Engineer: How does a small helical binder cover exposed hydrophobic side chains when charged loops lie all around them? That is the problem posed by this site on a DUF1801 domain-containing protein from a Flavobacteriales bacterium.

The target sequence is: MDHLVHCPHRTGPSKGKDTMNGSRTVTDRFSSAVNDLLERNQHPLRKVIDLLRAIILGSHGSIVEGVKWNAASFRTTDWFATLNGPKQTKQPMIILHAGAKAKGKSLKGRIADPDGLLVWLGNERAKIILKDQQAIQADREALRAIIQAWVEVC

The starting minibinder, 66 residues long, is: PEWVKGKTVAELAEEYLRESDRILKEVERKHPGISDEDKENIEQILMFGLVEFVDYVTALKKANGL

Computed backbone of the complex, before any changes:
């Protein structure tokens, strides 16, 4: 059962005890396969892609990164987000989607987007086009909110 | 152009997705030994093709005041 039932897993905040033995950073959650892909492709937007990877992973603890569609991709129970492929070199891009099977009739209108970052590609897919690193940093909280909402509605 | 005037970008994108699914199913039916790599390459082409298709149709509608 690798893609059915729930899009998001319900995780509450976890307060574990502080330990001095480890530092958990979002980059510790970077997939080695995605690192290898980006290195092999010599992607010209590598720094910006790494920033987006960190933002997406940091938005929800259930998110797992992997290689899908020859790009950095992200899943919970199913895939829901994909970054630039090797040929998409002009601008940073996040494709948001609902994986192979949609549960609702439409995500459009169920995801709050007060800053207008989403460009809908259909009822269950959207993209976010980001100009550069400065725009990504300026929109970081809005991006996080969209990712969280997408994971929970999907 | 008339072919975009009667449909929203979202409706055209859904048609693209539906046809993409049909292509993938037909490929798998006709070629049951197809490798996972080849299937994923086809999926990748279709996924990023959707982005380009939507960008094109969006620009076309805007250029025609739609």
């Amino acid at each position: 059962m690798d893609h059915l039932v729930h899009c998001p897993h319900r995780t509450g905040p976890s307060k574990g005890k502080d330990t001095m033995n480890g530092s958990r950073t979002v980059t510790d959650r970077f997939s080695s396969a995605v690192n290898d892909l980006l290195e092999r492709n010599q992607h010209p937007l590598r720094k910006v892609i790494d920033l987006l990877r960190a933002i997406i992973l940091g938005s929800h603890g259930s998110i797992v990164e992997g290689v899908k569609w020859n790009a950095a991709s992200f899943r919970t129970t199913d895939w829901f987000a994909t970054l630039n492929g090797p040929k998409q070199t002009k601008q940073p891009m996040i494709i948001l989607h609902a994986g192979a099977k949609a549960k609702g009739k439409s995500l459009k209108g169920r995801i709050a987007d007060p800053d207008g970052l989403l460009v809908w590609l259909g009822n269950e897919r959207a993209k976010i086009i980001l100009k550069d690193q400065q725009a990504i940093q300026a929109d970081r909280e809005a991006l996080r909110a969209i990712i969280q909402a997408w994971v929970e509605v999907c | 152009p008339e072919w975009v005037k009667g449909k929203t970008v979202a409706e055209l994108a859904e048609e693209y997705l539906r046809e993409s699914d049909r292509i993938l199913k037909e490929v798998e039916r006709k070629h049951p030994g197809i490798s996972d790599e080849d299937k994923e390459n086809i999926e990748q082409i279709l996924m990023f093709g959707l982005v380009e298709f939507v960008d094109y149709v969006t620009a076309l509608k805007k250029a025609n005041g739609l």

Analyst: Every structure and outcome here is computed, with effects on binding inferred from modelled complexes rather than measured. The binder's second helix lays M47, F48 and V51 around target strand residue I95, while its E40, E43 and Q44 meet the target's loop residue W69. Its first helix reaches the target's L121, N123 and R125.

Engineer: The opening round makes the replacement K25D. What happens?

Analyst: It is predicted to boost binding greatly, and the variant becomes the current lead. On the first helix, K25 has no stable partner, whereas D25 forms a salt bridge with target K101. Binder D21 and L24 also settle onto that loop. Reversing the charge probably turns repulsion into attraction.

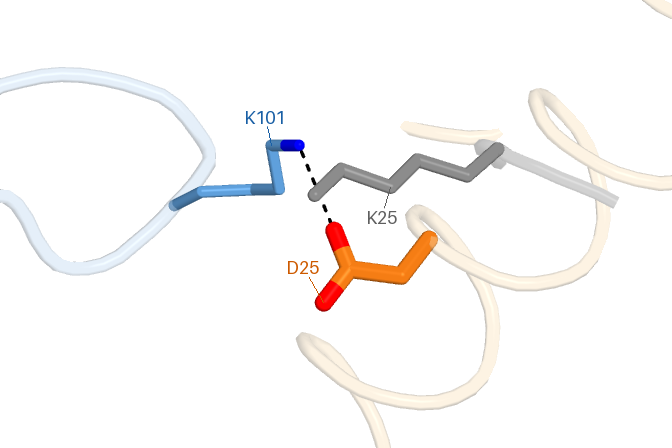
K25D beside target K101, with the old side chain gray, the new one orange and the target's residues blue. Throughout, dashed lines are the polar contacts of just the one model drawn; the text counts only contacts that most of the models share.

Engineer: With D25 carried forward, what about D21K and D25Y?

Analyst: Predicted binding diminishes sharply. Binder D21 rests against target K101 and hydrogen-bonds to the A102 backbone, and D25 pairs with K101. Neither new residue holds a contact, and binder L24 and E28 let go too, suggesting that this loop favors acidic partners.

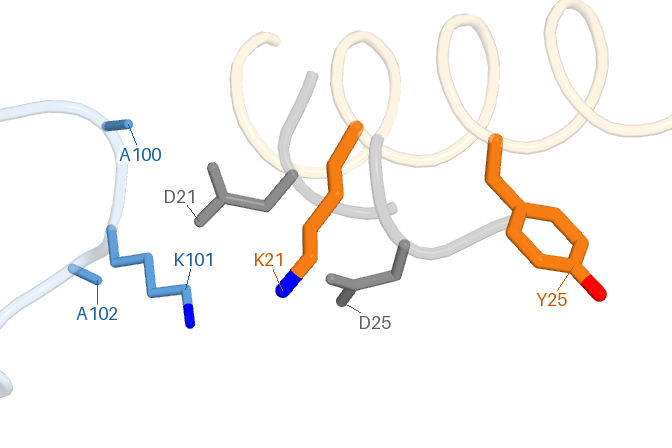
D21K and D25Y near target A100, K101 and A102.

Engineer: How do E40G and F48L fare on the second helix?

Analyst: They are predicted to diminish binding greatly. Binder E40 pairs with target K68 and hydrogen-bonds to the W69 backbone, while glycine only grazes W69. Binder F48 spans target N84, G85, Q88, M93 and I95, of which the smaller leucine keeps just Q88. Either loss could be responsible.

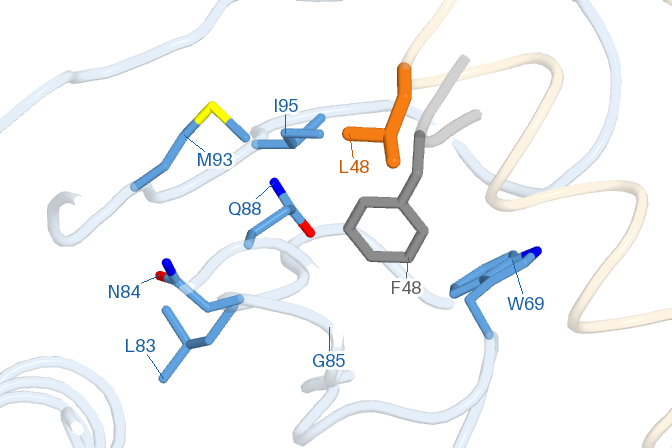
F48L with target residues including Q88, M93 and I95.

Engineer: And E43R with F48Q?

Analyst: Binding is predicted to diminish steeply. The pair removes F48's ring and the glutamate that hydrogen-bonds to target W69 and touches A100. The variant cannot be placed reliably on the target, so its new contacts are unknown.

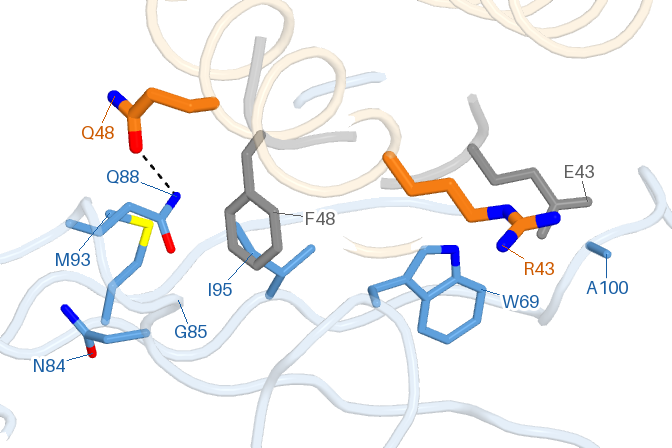
F48Q and E43R with target residues including W69, Q88, I95 and A100.

Engineer: What comes of D21F and E28W?

Analyst: These greatly diminish predicted binding. Binder F21 only brushes target A100, giving up the aspartate's hold on K101 and A102, and W28 finds nothing to replace E28's salt bridge to K101. Aromatic bulk seems a poor substitute for charge here.

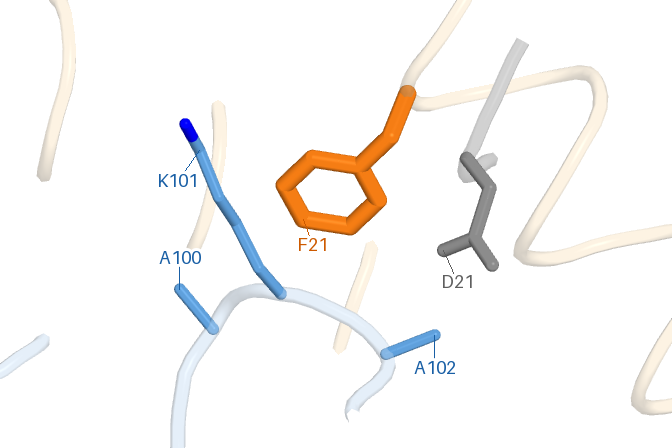
D21F near target A100, K101 and A102.

Engineer: Suppose the round combines D21N and L24W.

Analyst: That is predicted to diminish binding substantially too. Binder D21 and L24 together lie along the target's A100 to A102 stretch, and neither replacement stays in touch. Asparagine keeps aspartate's shape without its charge, but the bulky tryptophan could equally be the cause.

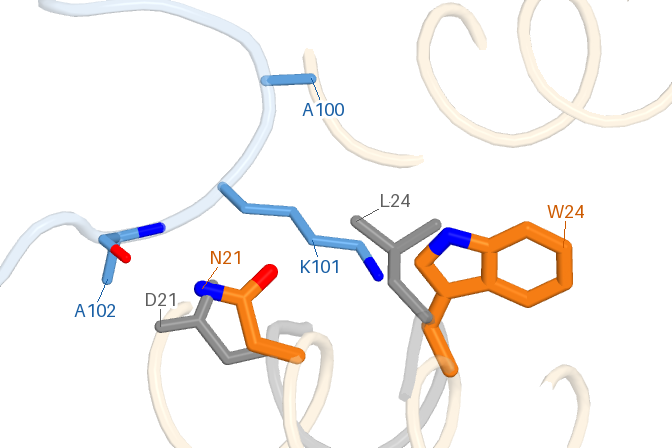
D21N and L24W beside target A100, K101 and A102.

Engineer: What do L17E and F48N do?

Analyst: They are predicted to diminish binding. Binder position 17 trades packing against target L121 and R125 for a salt bridge to R125. Position 48 trades its broad aromatic contact for a hydrogen bond to target Q88. The new polar links apparently do not repay the lost hydrophobic burial.

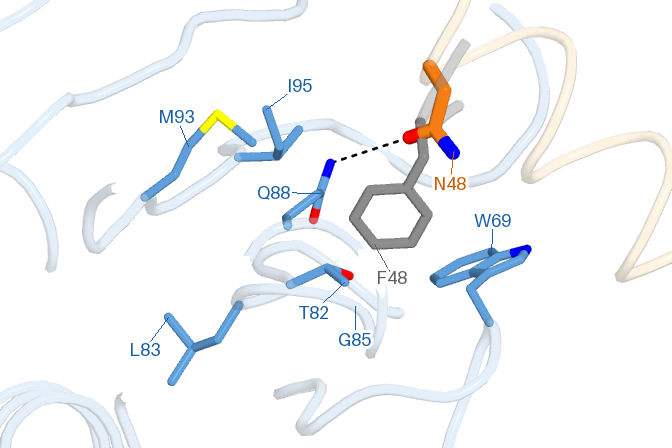
F48N with target residues including G85, Q88, M93 and I95.

Engineer: How about E40W with M47T?

Analyst: Expected binding is greatly diminished. In the current lead, E40 engages target K68 and W69, and M47 lies among target W69, T82, I95 and H97. No trustworthy bound arrangement emerges for the variant, so contacts cannot apportion the effect.

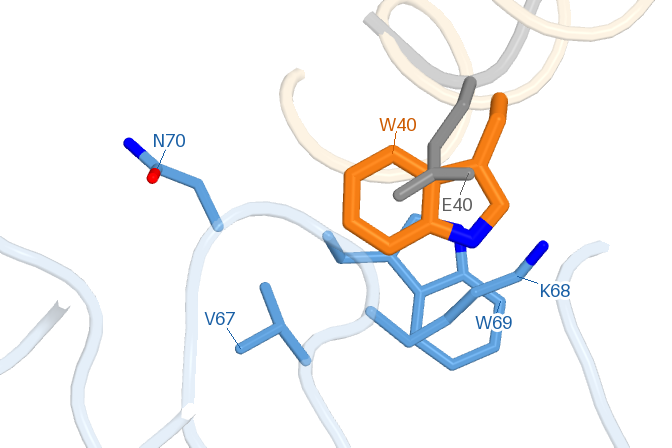
E40W, with the variant laid onto the earlier design's pose, near target K68, W69 and N70.

Engineer: And L17I with L46F?

Analyst: This pair is predicted to boost binding, and both enter the current lead. Binder I17 keeps target R125 but leaves L121, while position 46 has no lasting target contact before or after. Binder E14 gains contact with target G122 and N123, though other contacts lapse. The helices may sit differently, but the contacts do not clearly explain the gain.

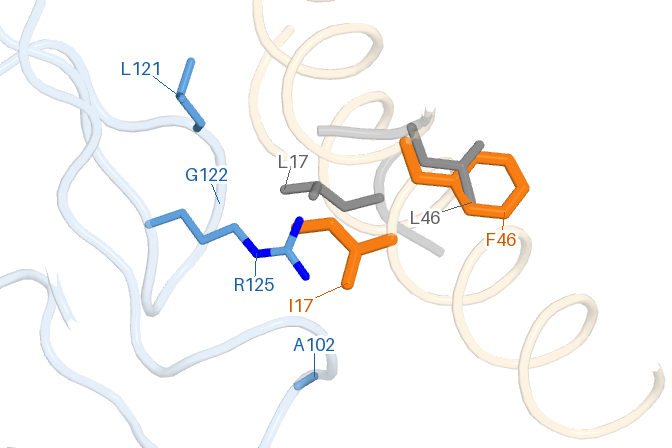
L17I and L46F with target A102, L121, G122 and R125.

Engineer: From there, what follows from E28P and E40Y?

Analyst: They are predicted to diminish binding severely. Binder P28 loses the salt bridge to target K101, and proline may also distort the helix. Y40 merely skims target K68, without the glutamate's hydrogen bond to the W69 backbone.

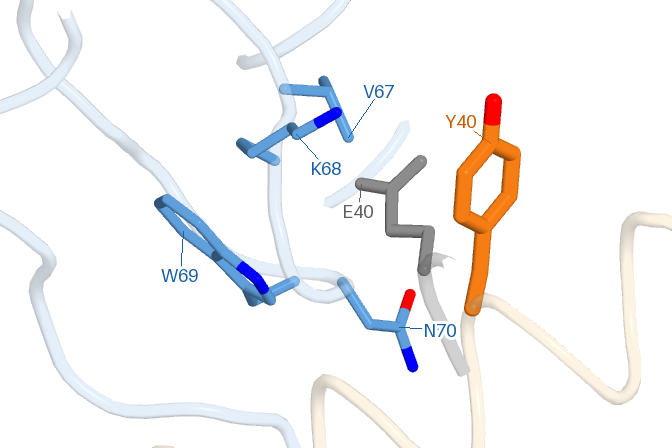
E40Y beside target V67, K68, W69 and N70.

Engineer: What does Q44I do alone?

Analyst: It greatly diminishes predicted binding. Both glutamine and isoleucine lie against target W69, so the contacts offer no explanation. Possibly the polar amide matters, or a side chain that branches close to the backbone fits poorly here.

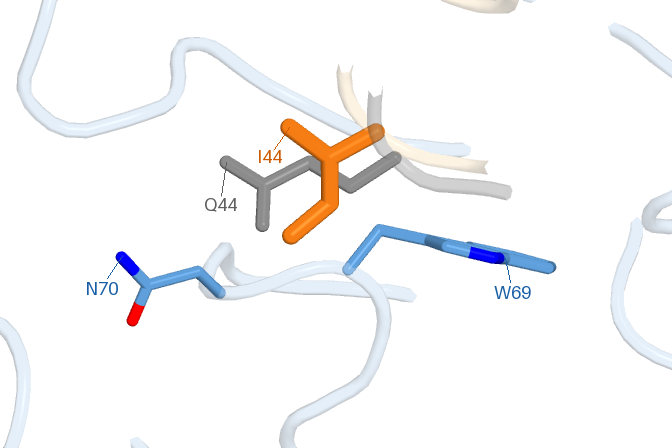
Q44I beside target W69 and N70.

Engineer: And Q44V together with D55Q?

Analyst: Again, binding is predicted to diminish greatly. Binder V44 still meets target W69, but neutral Q55 hardly reaches target K127, where D55 forms a salt bridge. Losing that pair plausibly hurts, although valine branches like isoleucine and may carry its own cost.

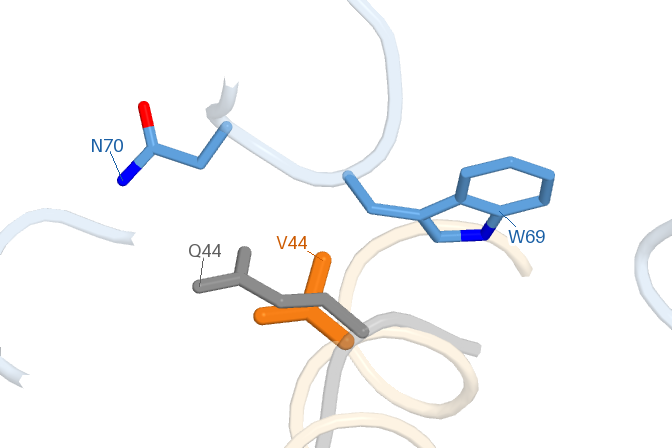
Q44V next to target W69 and N70.

Engineer: How does the round with A10V and E40D turn out?

Analyst: It is predicted to boost binding, so the current lead takes both. Binder A10 scarcely reaches target K108, whereas valine rests on K108 and G122. D40 keeps the hydrogen bond to the target's W69 backbone and makes a K68 salt bridge, which E40 lacks in the preceding lead. Binder E43 now pairs with K68 as well. Added packing, the shorter acid or both may account for the gain.

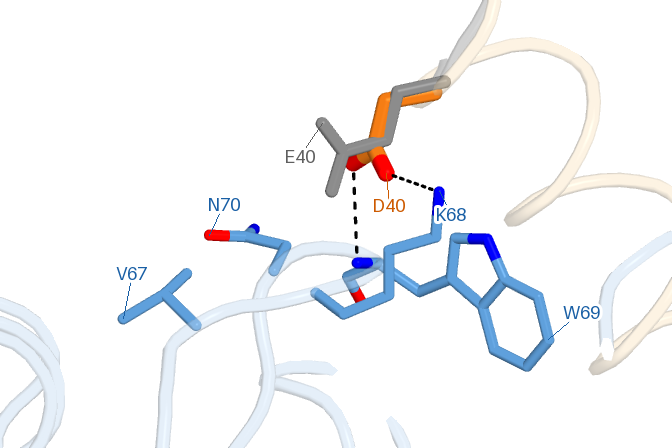
E40D with target V67, K68, W69 and N70.

Engineer: On that design, what about V10E and N64L?

Analyst: Predicted binding diminishes. Binder E10 gains a salt bridge to target K108 but gives up valine's contact with G122, and position 64 stays off the interface with either residue. Compact packing may suit position 10 better than a charge pair, though an indirect effect of N64L remains possible.

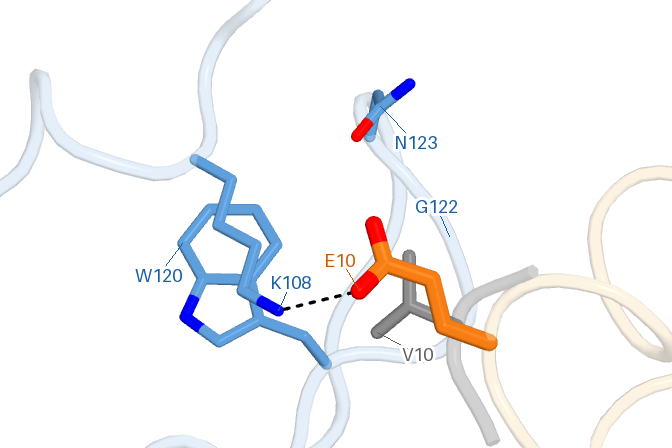
V10E near target K108, W120, G122 and N123.

Engineer: What is the effect of D40L by itself?

Analyst: It is predicted to diminish binding sharply. Leucine can make neither the salt bridge to target K68 nor the hydrogen bond to the W69 backbone, and it only grazes W69. Binder E43 loses its polar links to both as well, suggesting that the acid at 40 steadies its neighbors.

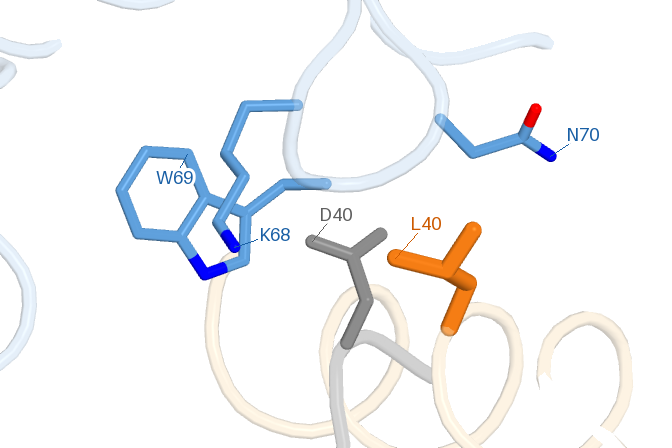
D40L beside target K68, W69 and N70.

Engineer: And D25Y with Q44P?

Analyst: Together they greatly diminish modelled binding. Binder Y25 drops the salt bridge to target K101, and D21 and L24 also detach from that loop. P44 touches target W69 as glutamine does, but may bend the second helix.

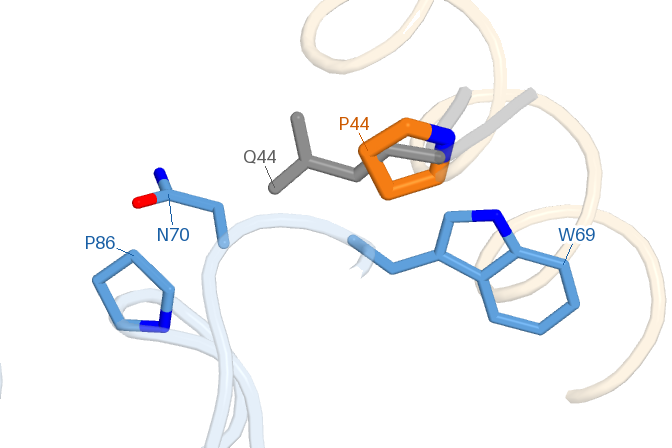
Q44P with target W69, N70 and P86.

Engineer: Where do D25R and V51W leave things?

Analyst: Binding is predicted to diminish a great deal. Binder R25 touches target K101 and hydrogen-bonds to the A102 backbone, but the salt bridge is gone. V51 sits on target M93 and I95, whereas tryptophan leaves M93 and spreads to V119, L121, A126 and K127. Binder V10 meanwhile loses its packing. Like charges, or a large ring displacing the binder, could outweigh the added contacts.

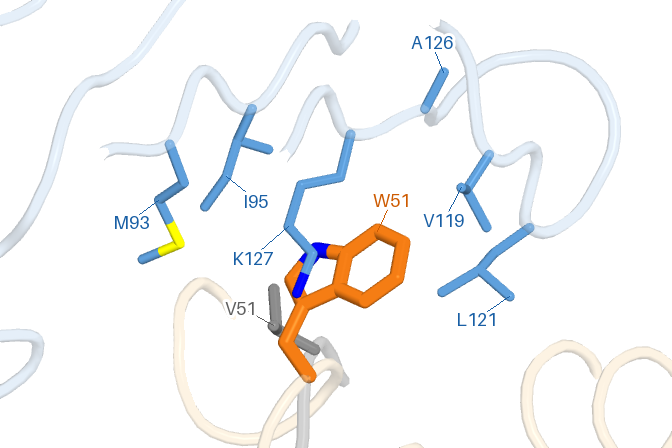
V51W among target M93, I95, V119, L121, A126 and K127.

Engineer: What about D25Q and D40M?

Analyst: The two are predicted to diminish binding. Binder Q25 has no regular partner, and M40 leans on target W69 and N70 without the aspartate's backbone hydrogen bond. The salt bridges these positions make to target K101 and K68 disappear, which is the likely cost.

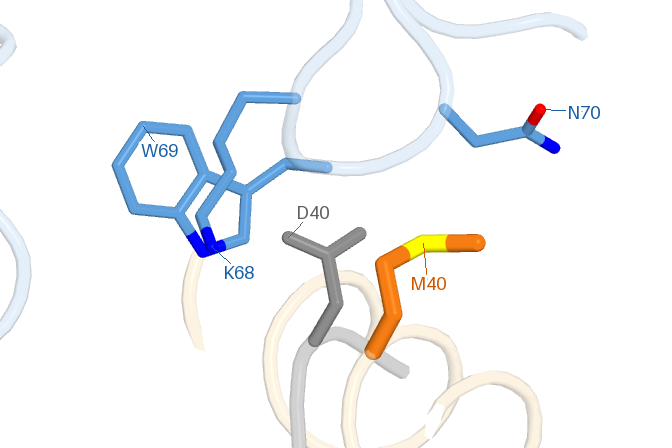
D40M near target K68, W69 and N70.

Engineer: How does M47Q fare?

Analyst: That replacement is predicted to diminish binding. Binder M47 reaches target W69, I95, H97 and R125, while glutamine retains only I95, and binder E43 loses its salt bridge to target K68. The side chains are similar in length, so methionine's hydrophobic character probably matters.

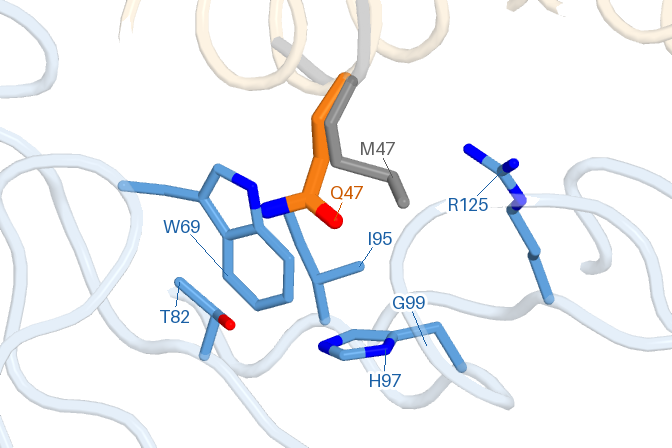
M47Q with target residues including W69, I95, H97 and R125.

Engineer: Which design ranks highest overall?

Analyst: The one carrying A10V, L17I, K25D, E40D and L46F, which together are predicted to boost binding greatly over the start.

Its sequence is: PEWVKGKTVVELAEEYIRESDRILDEVERKHPGISDEDKDNIEQIFMFGLVEFVDYVTALKKANGL

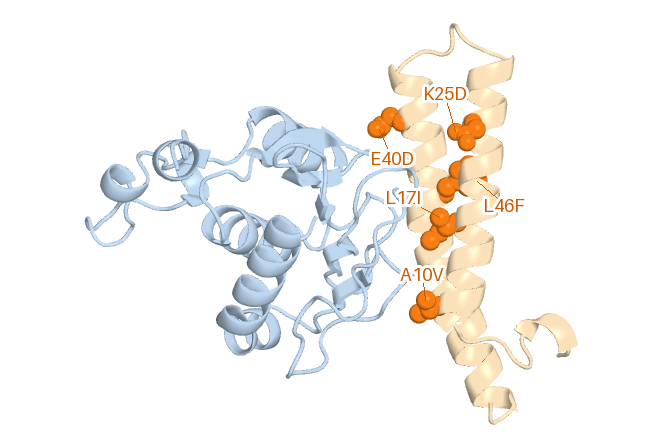
The whole final complex, with the target pale blue, the binder pale orange and side chains that differ from the start as orange spheres.

Engineer: So what does this target want from a binder?

Analyst: The predictions favor a hydrophobic center flanked by acids. Binder M47, F48 and V51 cover the area around target I95, while A13, L50 and V54 cover L121. Compact nonpolar residues appear to suit binder positions 10 and 17, though neither is changed alone.

Around that center, binder D25 faces target K101, supported by D21 and E28. Binder D40 and E43 engage target K68 and W69, and D55 pairs with target K127. Single replacements give the clearest support for acids at 25 and 40, glutamine at 44 and methionine at 47.

The predictions disfavor designs that neutralize or reverse those acids, make 47 or 48 polar, put proline in the helices, or add bulky aromatics at 21, 24 or 51. An extra contact is no assurance of better predicted binding when existing ones are lost to make it.